# Substitutions in a minibinder against an N-acetyltransferase

Target N-acetyltransferase (possibly a single domain): MLTAPAPAINRVPYTNTRDMNTTPSSPSAAPAPLSLRPFRPADDAPALRRWITTRAELVTWAGPAFTWPLDDAQLTAYAAEPDRHTWTAVSPDGRPLGHISVRGTRLGRVLIAPEARGRGLGETLLTLAVARAFDELGLPSLDLGVYTHNTAAVRLYEKLGFRTEQVLEDVEEVDGVLWSALQMRLTAPDR

Starting binder, 63 residues: NPILDFLIGKYVYLYAIKKEVEREIYILKEELGESASKEEKELREVLEMIEEVKEEMRKYPEY

Computed backbone of the complex, before any changes:
Amino acid sequence: MLTAPAPAINRVPYTNTRDMNTTPSSPSAAPAPLSLRPFRPADDAPALRRWITTRAELVTWAGPAFTWPLDDAQLTAYAAEPDRHTWTAVSPDGRPLGHISVRGTRLGRVLIAPEARGRGLGETLLTLAVARAFDELGLPSLDLGVYTHNTAAVRLYEKLGFRTEQVLEDVEEVDGVLWSALQMRLTAPDR
Amino acid sequence: NPILDFLIGKYVYLYAIKKEVEREIYILKEELGESASKEEKELREVLEMIEEVKEEMRKYPEY
Repeated sequence: MLTAPAPAINRVPYTNTRDMNTTPSSPSAAPAPLSLRPFRPADDAPALRRWITTRAELVTWAGPAFTWPLDDAQLTAYAAEPDRHTWTAVSPDGRPLGHISVRGTRLGRVLIAPEARGRGLGETLLTLAVARAFDELGLPSLDLGVYTHNTAAVRLYEKLGFRTEQVLEDVEEVDGVLWSALQMRLTAPDR
Repeated sequence: NPILDFLIGKYVYLYAIKKEVEREIYILKEELGESASKEEKELREVLEMIEEVKEEMRKYPEY
């Protein structure tokens, strides 16, 4: 008998909710602020571990998927999971600034390096990953989970067209506090 | 993931049952001054089922 899977609680790490930076458009050929490449555990895991410094941050990022403390062995196994596509977001000079993953149709593990937050890069990262999912992977939709107190992430997902389908009330307990999660979906555009 | 979708649906269903039974207990005890032993047993059973679903959901962790 198939057993119930653990909660698919996906979160965008806390980003600046008031990031109102607008950059004037220019006809110059400025490089894109981020691009995606495959996650390479040997090269990228140490940076990812530096970005996540507490148990609460780990649960926010990945729900119950990992055990605190996070280590390179866990990240290597994670990257090797079947049907998982995992990317490092890099600056134009190749510096790792973020992380994202899709397994099947489930989008998650969204993270921007702490030093890069507040610059609108979370939206850029998600836009790139959604395009990869629909245009390269041919997925019919994406789904995700997000904790309700992560209001910046919820707003960002809603801005990108994700709609809430279910609420998992009190699905996680962190430091004596019950957390609820939204289950959201974005359908690929008609062709 | 059809397994995860099934578990999410089951969690939502069981949590709705939990809330309904809790409301019944509140009405019986706080509004009517009556015992709610049967309903309290039901609540314990639903809470156990919710914990089982949460444990199974942890096997399919997604962000």

In the starting model, the binder's first helix lay against target Leu168, Val171 and Gln183, all in strands, and the acidic loop residues Glu169 and Asp170. The second helix and C-terminal tail reached toward target Pro64, Arg106 and Arg109.

All structures and effects on binding described here were estimated by computation, and none was measured. Each variant was made from and compared with the reference, the best design up to that point. Residues belong to the binder unless assigned to the target.

## E55R

Glu55, in the second helix, had no stable target contact. Computed against the reference, E55R was flat for binding and was not retained. The binder shifted, but Arg55 also found no partner, which probably explained why reversing the charge mattered little.

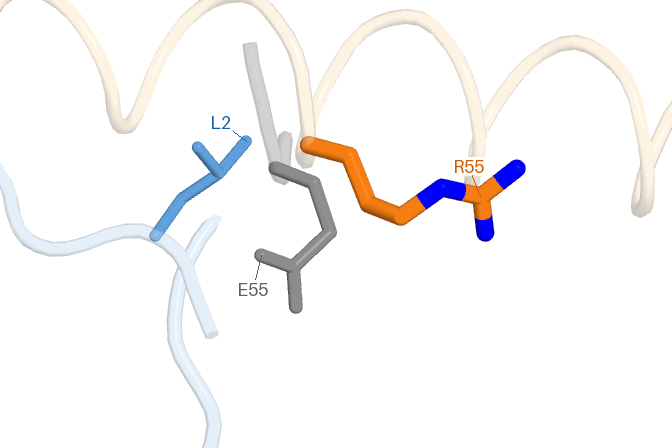
E55R near target Leu2, with the old side chain gray, the new one orange and target residues blue, as in all close-ups. Only one of the repeated predictions is pictured each time, with dashes for its possible hydrogen bonds; a bond that most other predictions lack is treated as absent in the text.

## D5S and Y63A

Asp5, in the first helix, lacked a lasting contact, while the terminal Tyr63 grazed target Ile9, Arg106 and Gly145. With D5S and Y63A, the binder was expected to bind less tightly. No reliable bound arrangement emerged. Losing the aromatic ring may have mattered, but the substitutions were not separated.

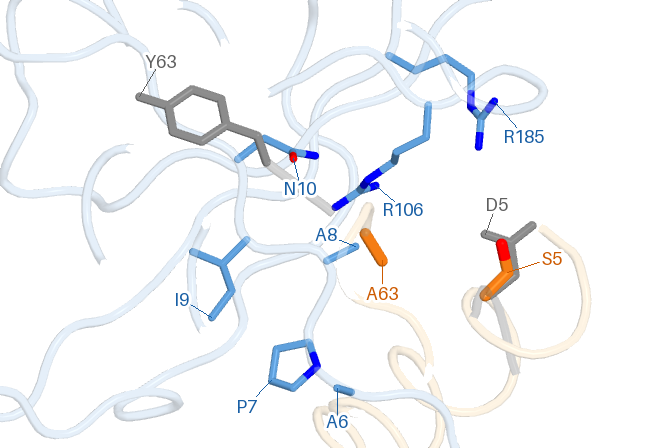
D5S and Y63A overlaid on the reference pose, near target Ile9, Arg106 and Arg185.

## E56R and E62R

Glu56, in the second helix, did not engage the target, and Glu62, in the tail, rested against target Arg106. Swapped into the reference, E56R and E62R severely impaired predicted binding and left the binder's placement uncertain. Repulsion between Arg62 and target Arg106 was plausible, although E56R could have contributed.

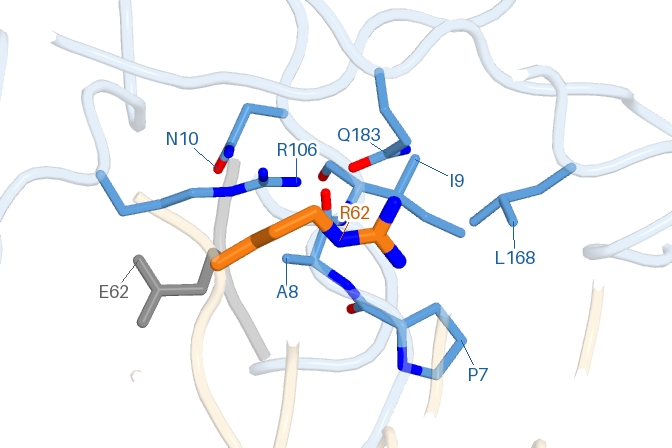
E62R overlaid on the reference pose, near target Arg106, Leu168 and Gln183.

## M57A and Y60I

In the second helix, Met57 brushed target Leu168 and Val171, and Tyr60 had no persistent contact. Together, M57A and Y60I yielded a much looser predicted binder with no dependable pose. Such sparse contacts did not explain the size of the loss; either residue may have supported the binder's own shape.

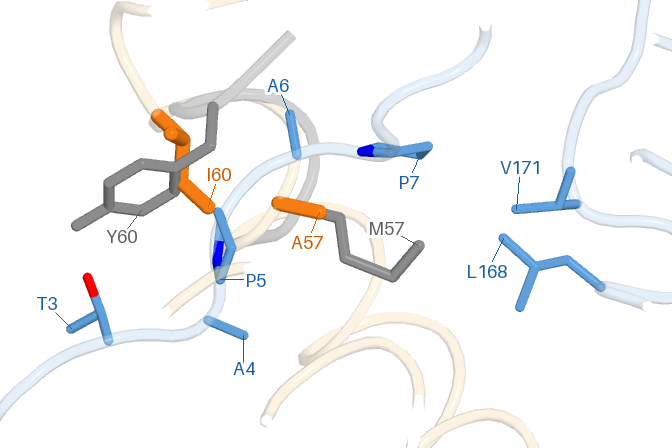
M57A and Y60I overlaid on the reference pose, near target Pro7, Leu168 and Val171.

## I8V

Ile8, in the first helix, sat against target Leu168 and Gln183. With I8V, the modelled binder appeared to bind less tightly, and its position became uncertain. Valine is one methylene group smaller and favors helices less, so it may have filled this spot less well.

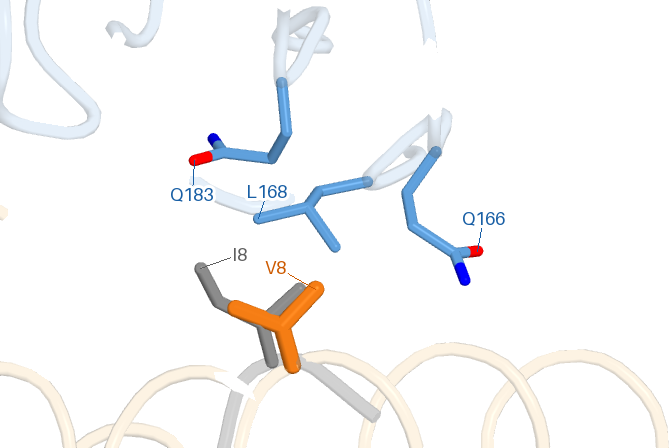
I8V beside target Gln166, Leu168 and Gln183.

## D5T

Asp5 had no regular partner on the target. D5T was predicted to leave binding essentially untouched and was not retained. The binder moved, and Thr5 likewise stayed unengaged. This tolerance pointed toward Y63A as the cause of the earlier loss with D5S, although serine was never tested alone.

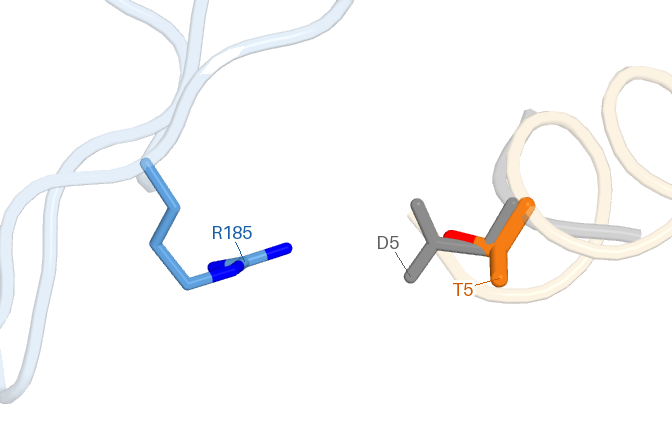
D5T near target Arg185.

## K54R and R58H

On the second helix, Lys54 leaned on target Val171 and Arg58 on target Pro64. The computed effect of K54R with R58H was positive for binding, and this variant became the reference.

The binder shifted while both positions kept their partners, and His58 added a hydrogen bond to target Glu172. A compact ring able to both pack and donate a hydrogen bond may have suited that spot, but neither substitution could be credited alone.

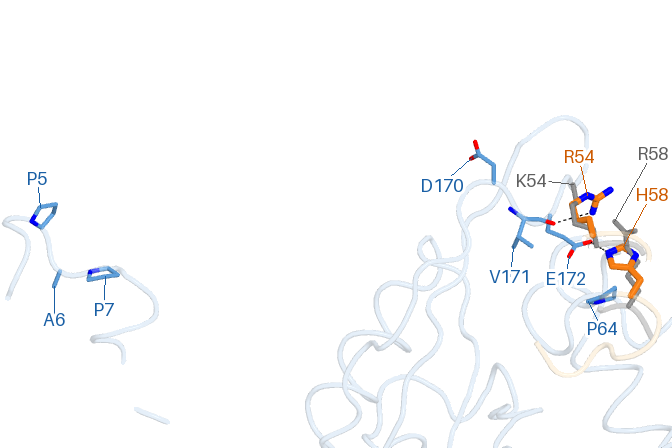
K54R and R58H with target Pro64, Val171 and Glu172.

## Y11A

Tyr11, in the first helix, covered target Leu168 and Val171 and hydrogen-bonded to the backbone of target Glu169 and Asp170. With Y11A, binding was expected to be far weaker, and no convincing complex formed. Alanine lacks both the ring and the hydroxyl, so it presumably lost the nonpolar and polar interactions together.

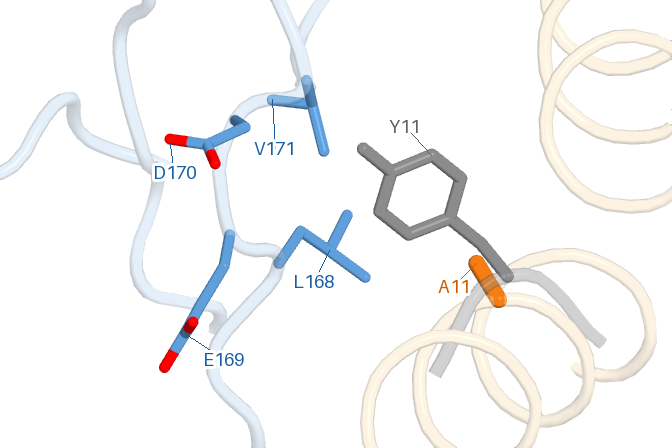
Y11A beside target Leu168, Glu169, Asp170 and Val171.

## H58D

His58 contacted target Pro64 and hydrogen-bonded to target Glu172. Introduced into the reference, H58D sharply impaired predicted binding, leaving no well-defined pose. Unlike histidine or the original arginine, aspartate would bring a negative charge toward target Glu172 and offer little surface to the proline.

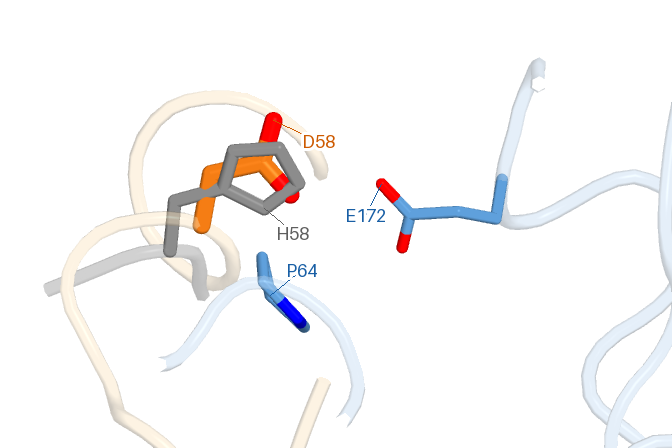
H58D overlaid on the reference pose, near target Pro64 and Glu172.

## K19L

Lys19, in the first helix, formed a salt bridge with target Glu169. K19L yielded a binder predicted to be about equivalent to the reference, which was kept. Leu19 made no stable contact, so the bridge seemed dispensable, as ion pairs exposed to water often are.

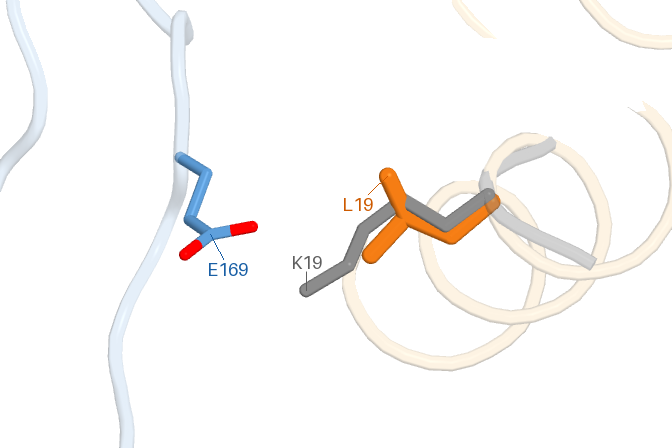
K19L near target Glu169.

## Y11E

Tyr11 spanned the target segment from Leu168 to Val171, using both its ring and its hydroxyl. With Y11E, the binder appeared in the prediction to bind far less tightly and could not be placed reliably. Glutamate would set a negative charge beside target Glu169 and Asp170. Since alanine had also fared badly, loss of the tyrosine itself was the simplest common explanation.

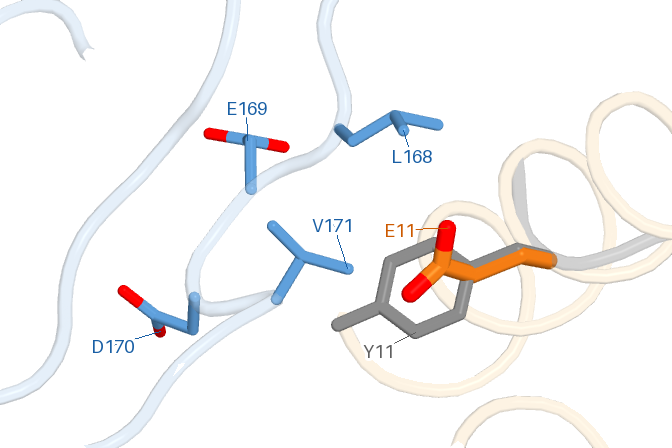
Y11E overlaid on the reference pose, near target Leu168, Glu169, Asp170 and Val171.

## M49A and I50L

Met49 and Ile50, in the second helix, had no sustained target contacts. With M49A and I50L, modelled binding was largely unaffected, and the pair was not carried forward. Neither new residue engaged the target. The salt bridge from Lys19 to target Glu169 disappeared, again suggesting that it contributed little.

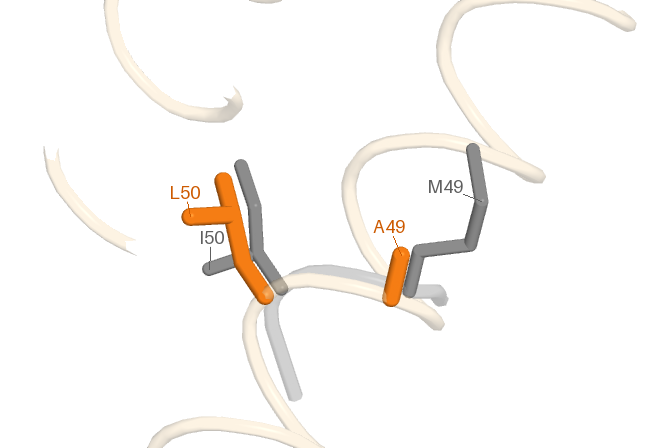
M49A and I50L, with no target residue close enough to be drawn.

## Y15E

Tyr15, one helical turn beyond Tyr11, lay against target Glu169 and Asp170 and hydrogen-bonded to the latter. Computed against the reference, Y15E was strongly negative for binding, and the complex became ill-defined. Replacing a broad ring and a hydrogen-bond donor with a carboxylate probably removed packing and repelled the acidic loop.

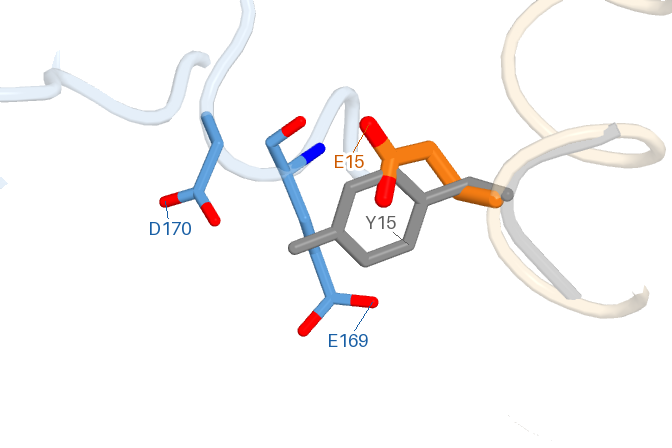
Y15E overlaid on the reference pose, near target Glu169 and Asp170.

## I8S and E62W

Ile8 contacted target Leu168 and Gln183. In this reference, Glu62 formed salt bridges with target Arg84 and Arg109, despite the nearby like charge of target Glu81. It also rested on target Arg106 and made a backbone hydrogen bond with it.

With I8S and E62W, the binder was expected to bind much less tightly, and no trustworthy pose was found. Serine would remove nonpolar surface, and tryptophan could not form the salt bridges, so either might have been responsible.

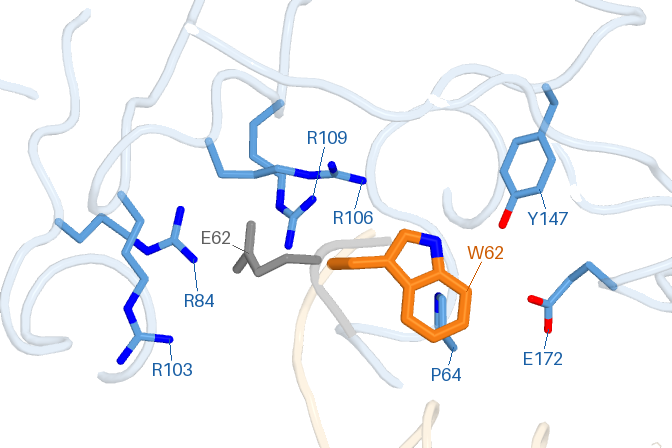
E62W overlaid on the reference pose, near target Arg84, Arg103, Arg106 and Arg109.

## P61L

Pro61, in the tail, sat against target Pro64 and Ala65. Swapped into the reference, P61L boosted predicted binding and was carried forward.

The binder repositioned, bringing both Leu61 and Met57 onto target Leu168. Glu62 gained a hydrogen bond between its backbone and that of target Gly145, and Tyr63 moved from target Pro64 to target Ala62. Removing proline's backbone constraint may have let the tail settle while leucine extended the hydrophobic contact.

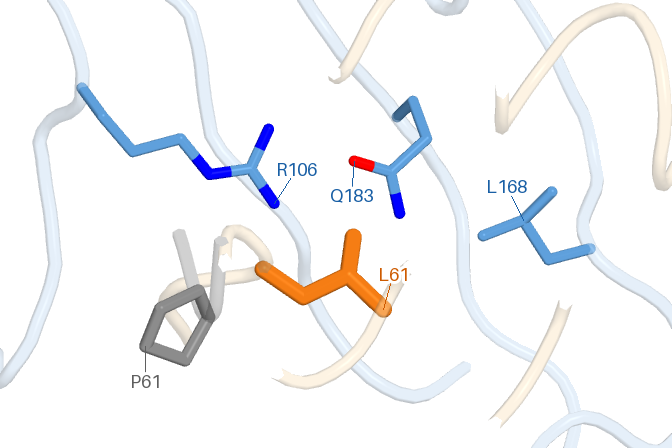
P61L with the earlier binder overlaid on the new pose, near target Arg106, Leu168 and Gln183.

## L61F

Leu61 rested on target Leu168. L61F yielded a tighter predicted binder, which became the reference. Phe61 kept that contact and also reached target Arg106, Gly145, Ala181 and Gln183, while Glu62 gained a salt bridge with target Arg103. The larger, flat ring probably filled space over the strands left open by the small target glycine and alanine.

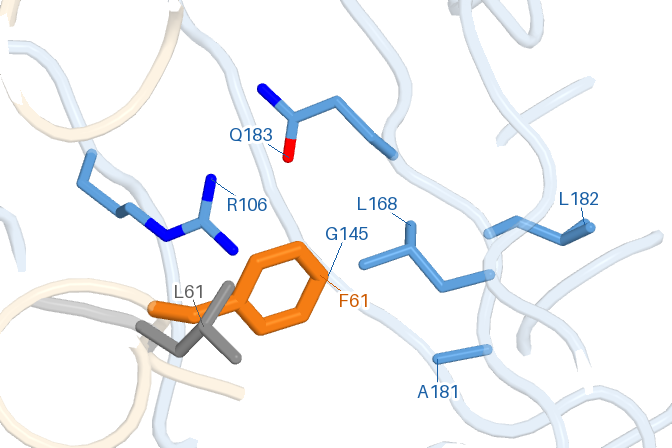
L61F among target Arg106, Gly145, Leu168, Ala181 and Gln183.

## F61G

Phe61 nestled among target Arg106, Gly145, Leu168, Ala181 and Gln183. With F61G, the modelled binder appeared to bind less tightly, so phenylalanine was retained.

Gly61 made only a backbone hydrogen bond with target Arg109. Tyr63 picked up contacts with target Pro64, Arg106 and Leu168, but Met57 left target Leu168. The salt bridges from Asp5 to target Arg185 and from Glu62 to target Arg103 were also lost. Backbone freedom apparently could not replace a large nonpolar side chain.

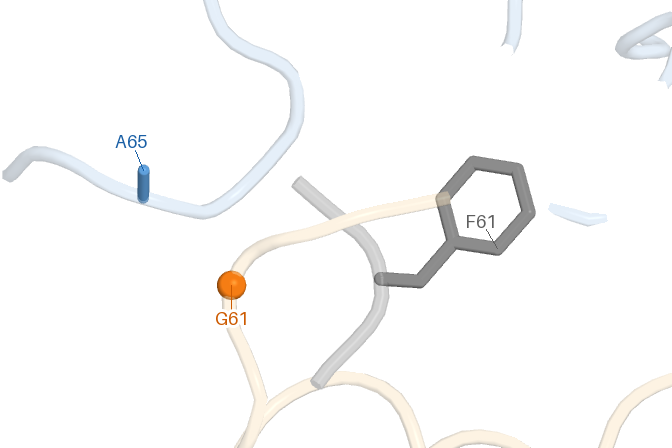
F61G with the earlier binder overlaid on the new pose, near target Ala65.

## Resulting design

The best design carried K54R, R58H and P61F, the last reached by way of leucine. Its predicted binding was far better than that of the starting binder, and its interface was modelled with confidence.

Final binder: NPILDFLIGKYVYLYAIKKEVEREIYILKEELGESASKEEKELREVLEMIEEVREEMHKYFEY

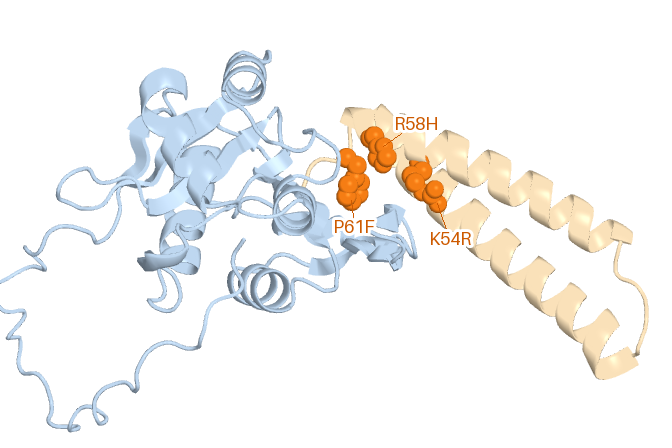
The final complex, with the target pale blue, the binder pale orange and side chains differing from the start as orange spheres.

## What the target favored

The predictions favored hydrophobic coverage of target Leu168 by Ile8, Tyr11, Met57 and Phe61. Position 61 did best with an aromatic ring, and position 8 preferred isoleucine to valine. Tyrosines at 11 and 15 suited the acidic target loop at Glu169 and Asp170, combining packing with hydrogen bonds.

Arg54 and His58, against target Val171 and Pro64, were favored as a pair, although the hydrogen bond from His58 to target Glu172 was absent from the final model. In the tail, acidic Glu62 matched target Arg84, Arg103 and Arg109, and Tyr63 lay against target residues including Ala62, Val146 and Tyr147. Both appeared worth keeping, though neither was substituted alone.

Positions 5, 19, 49, 50 and 55 tolerated at least one substitution when tested, although Asp5 later paired with target Arg185. The predictions argued against acidic residues at 11, 15 and 58, and against smaller side chains at 8, 11 and 61.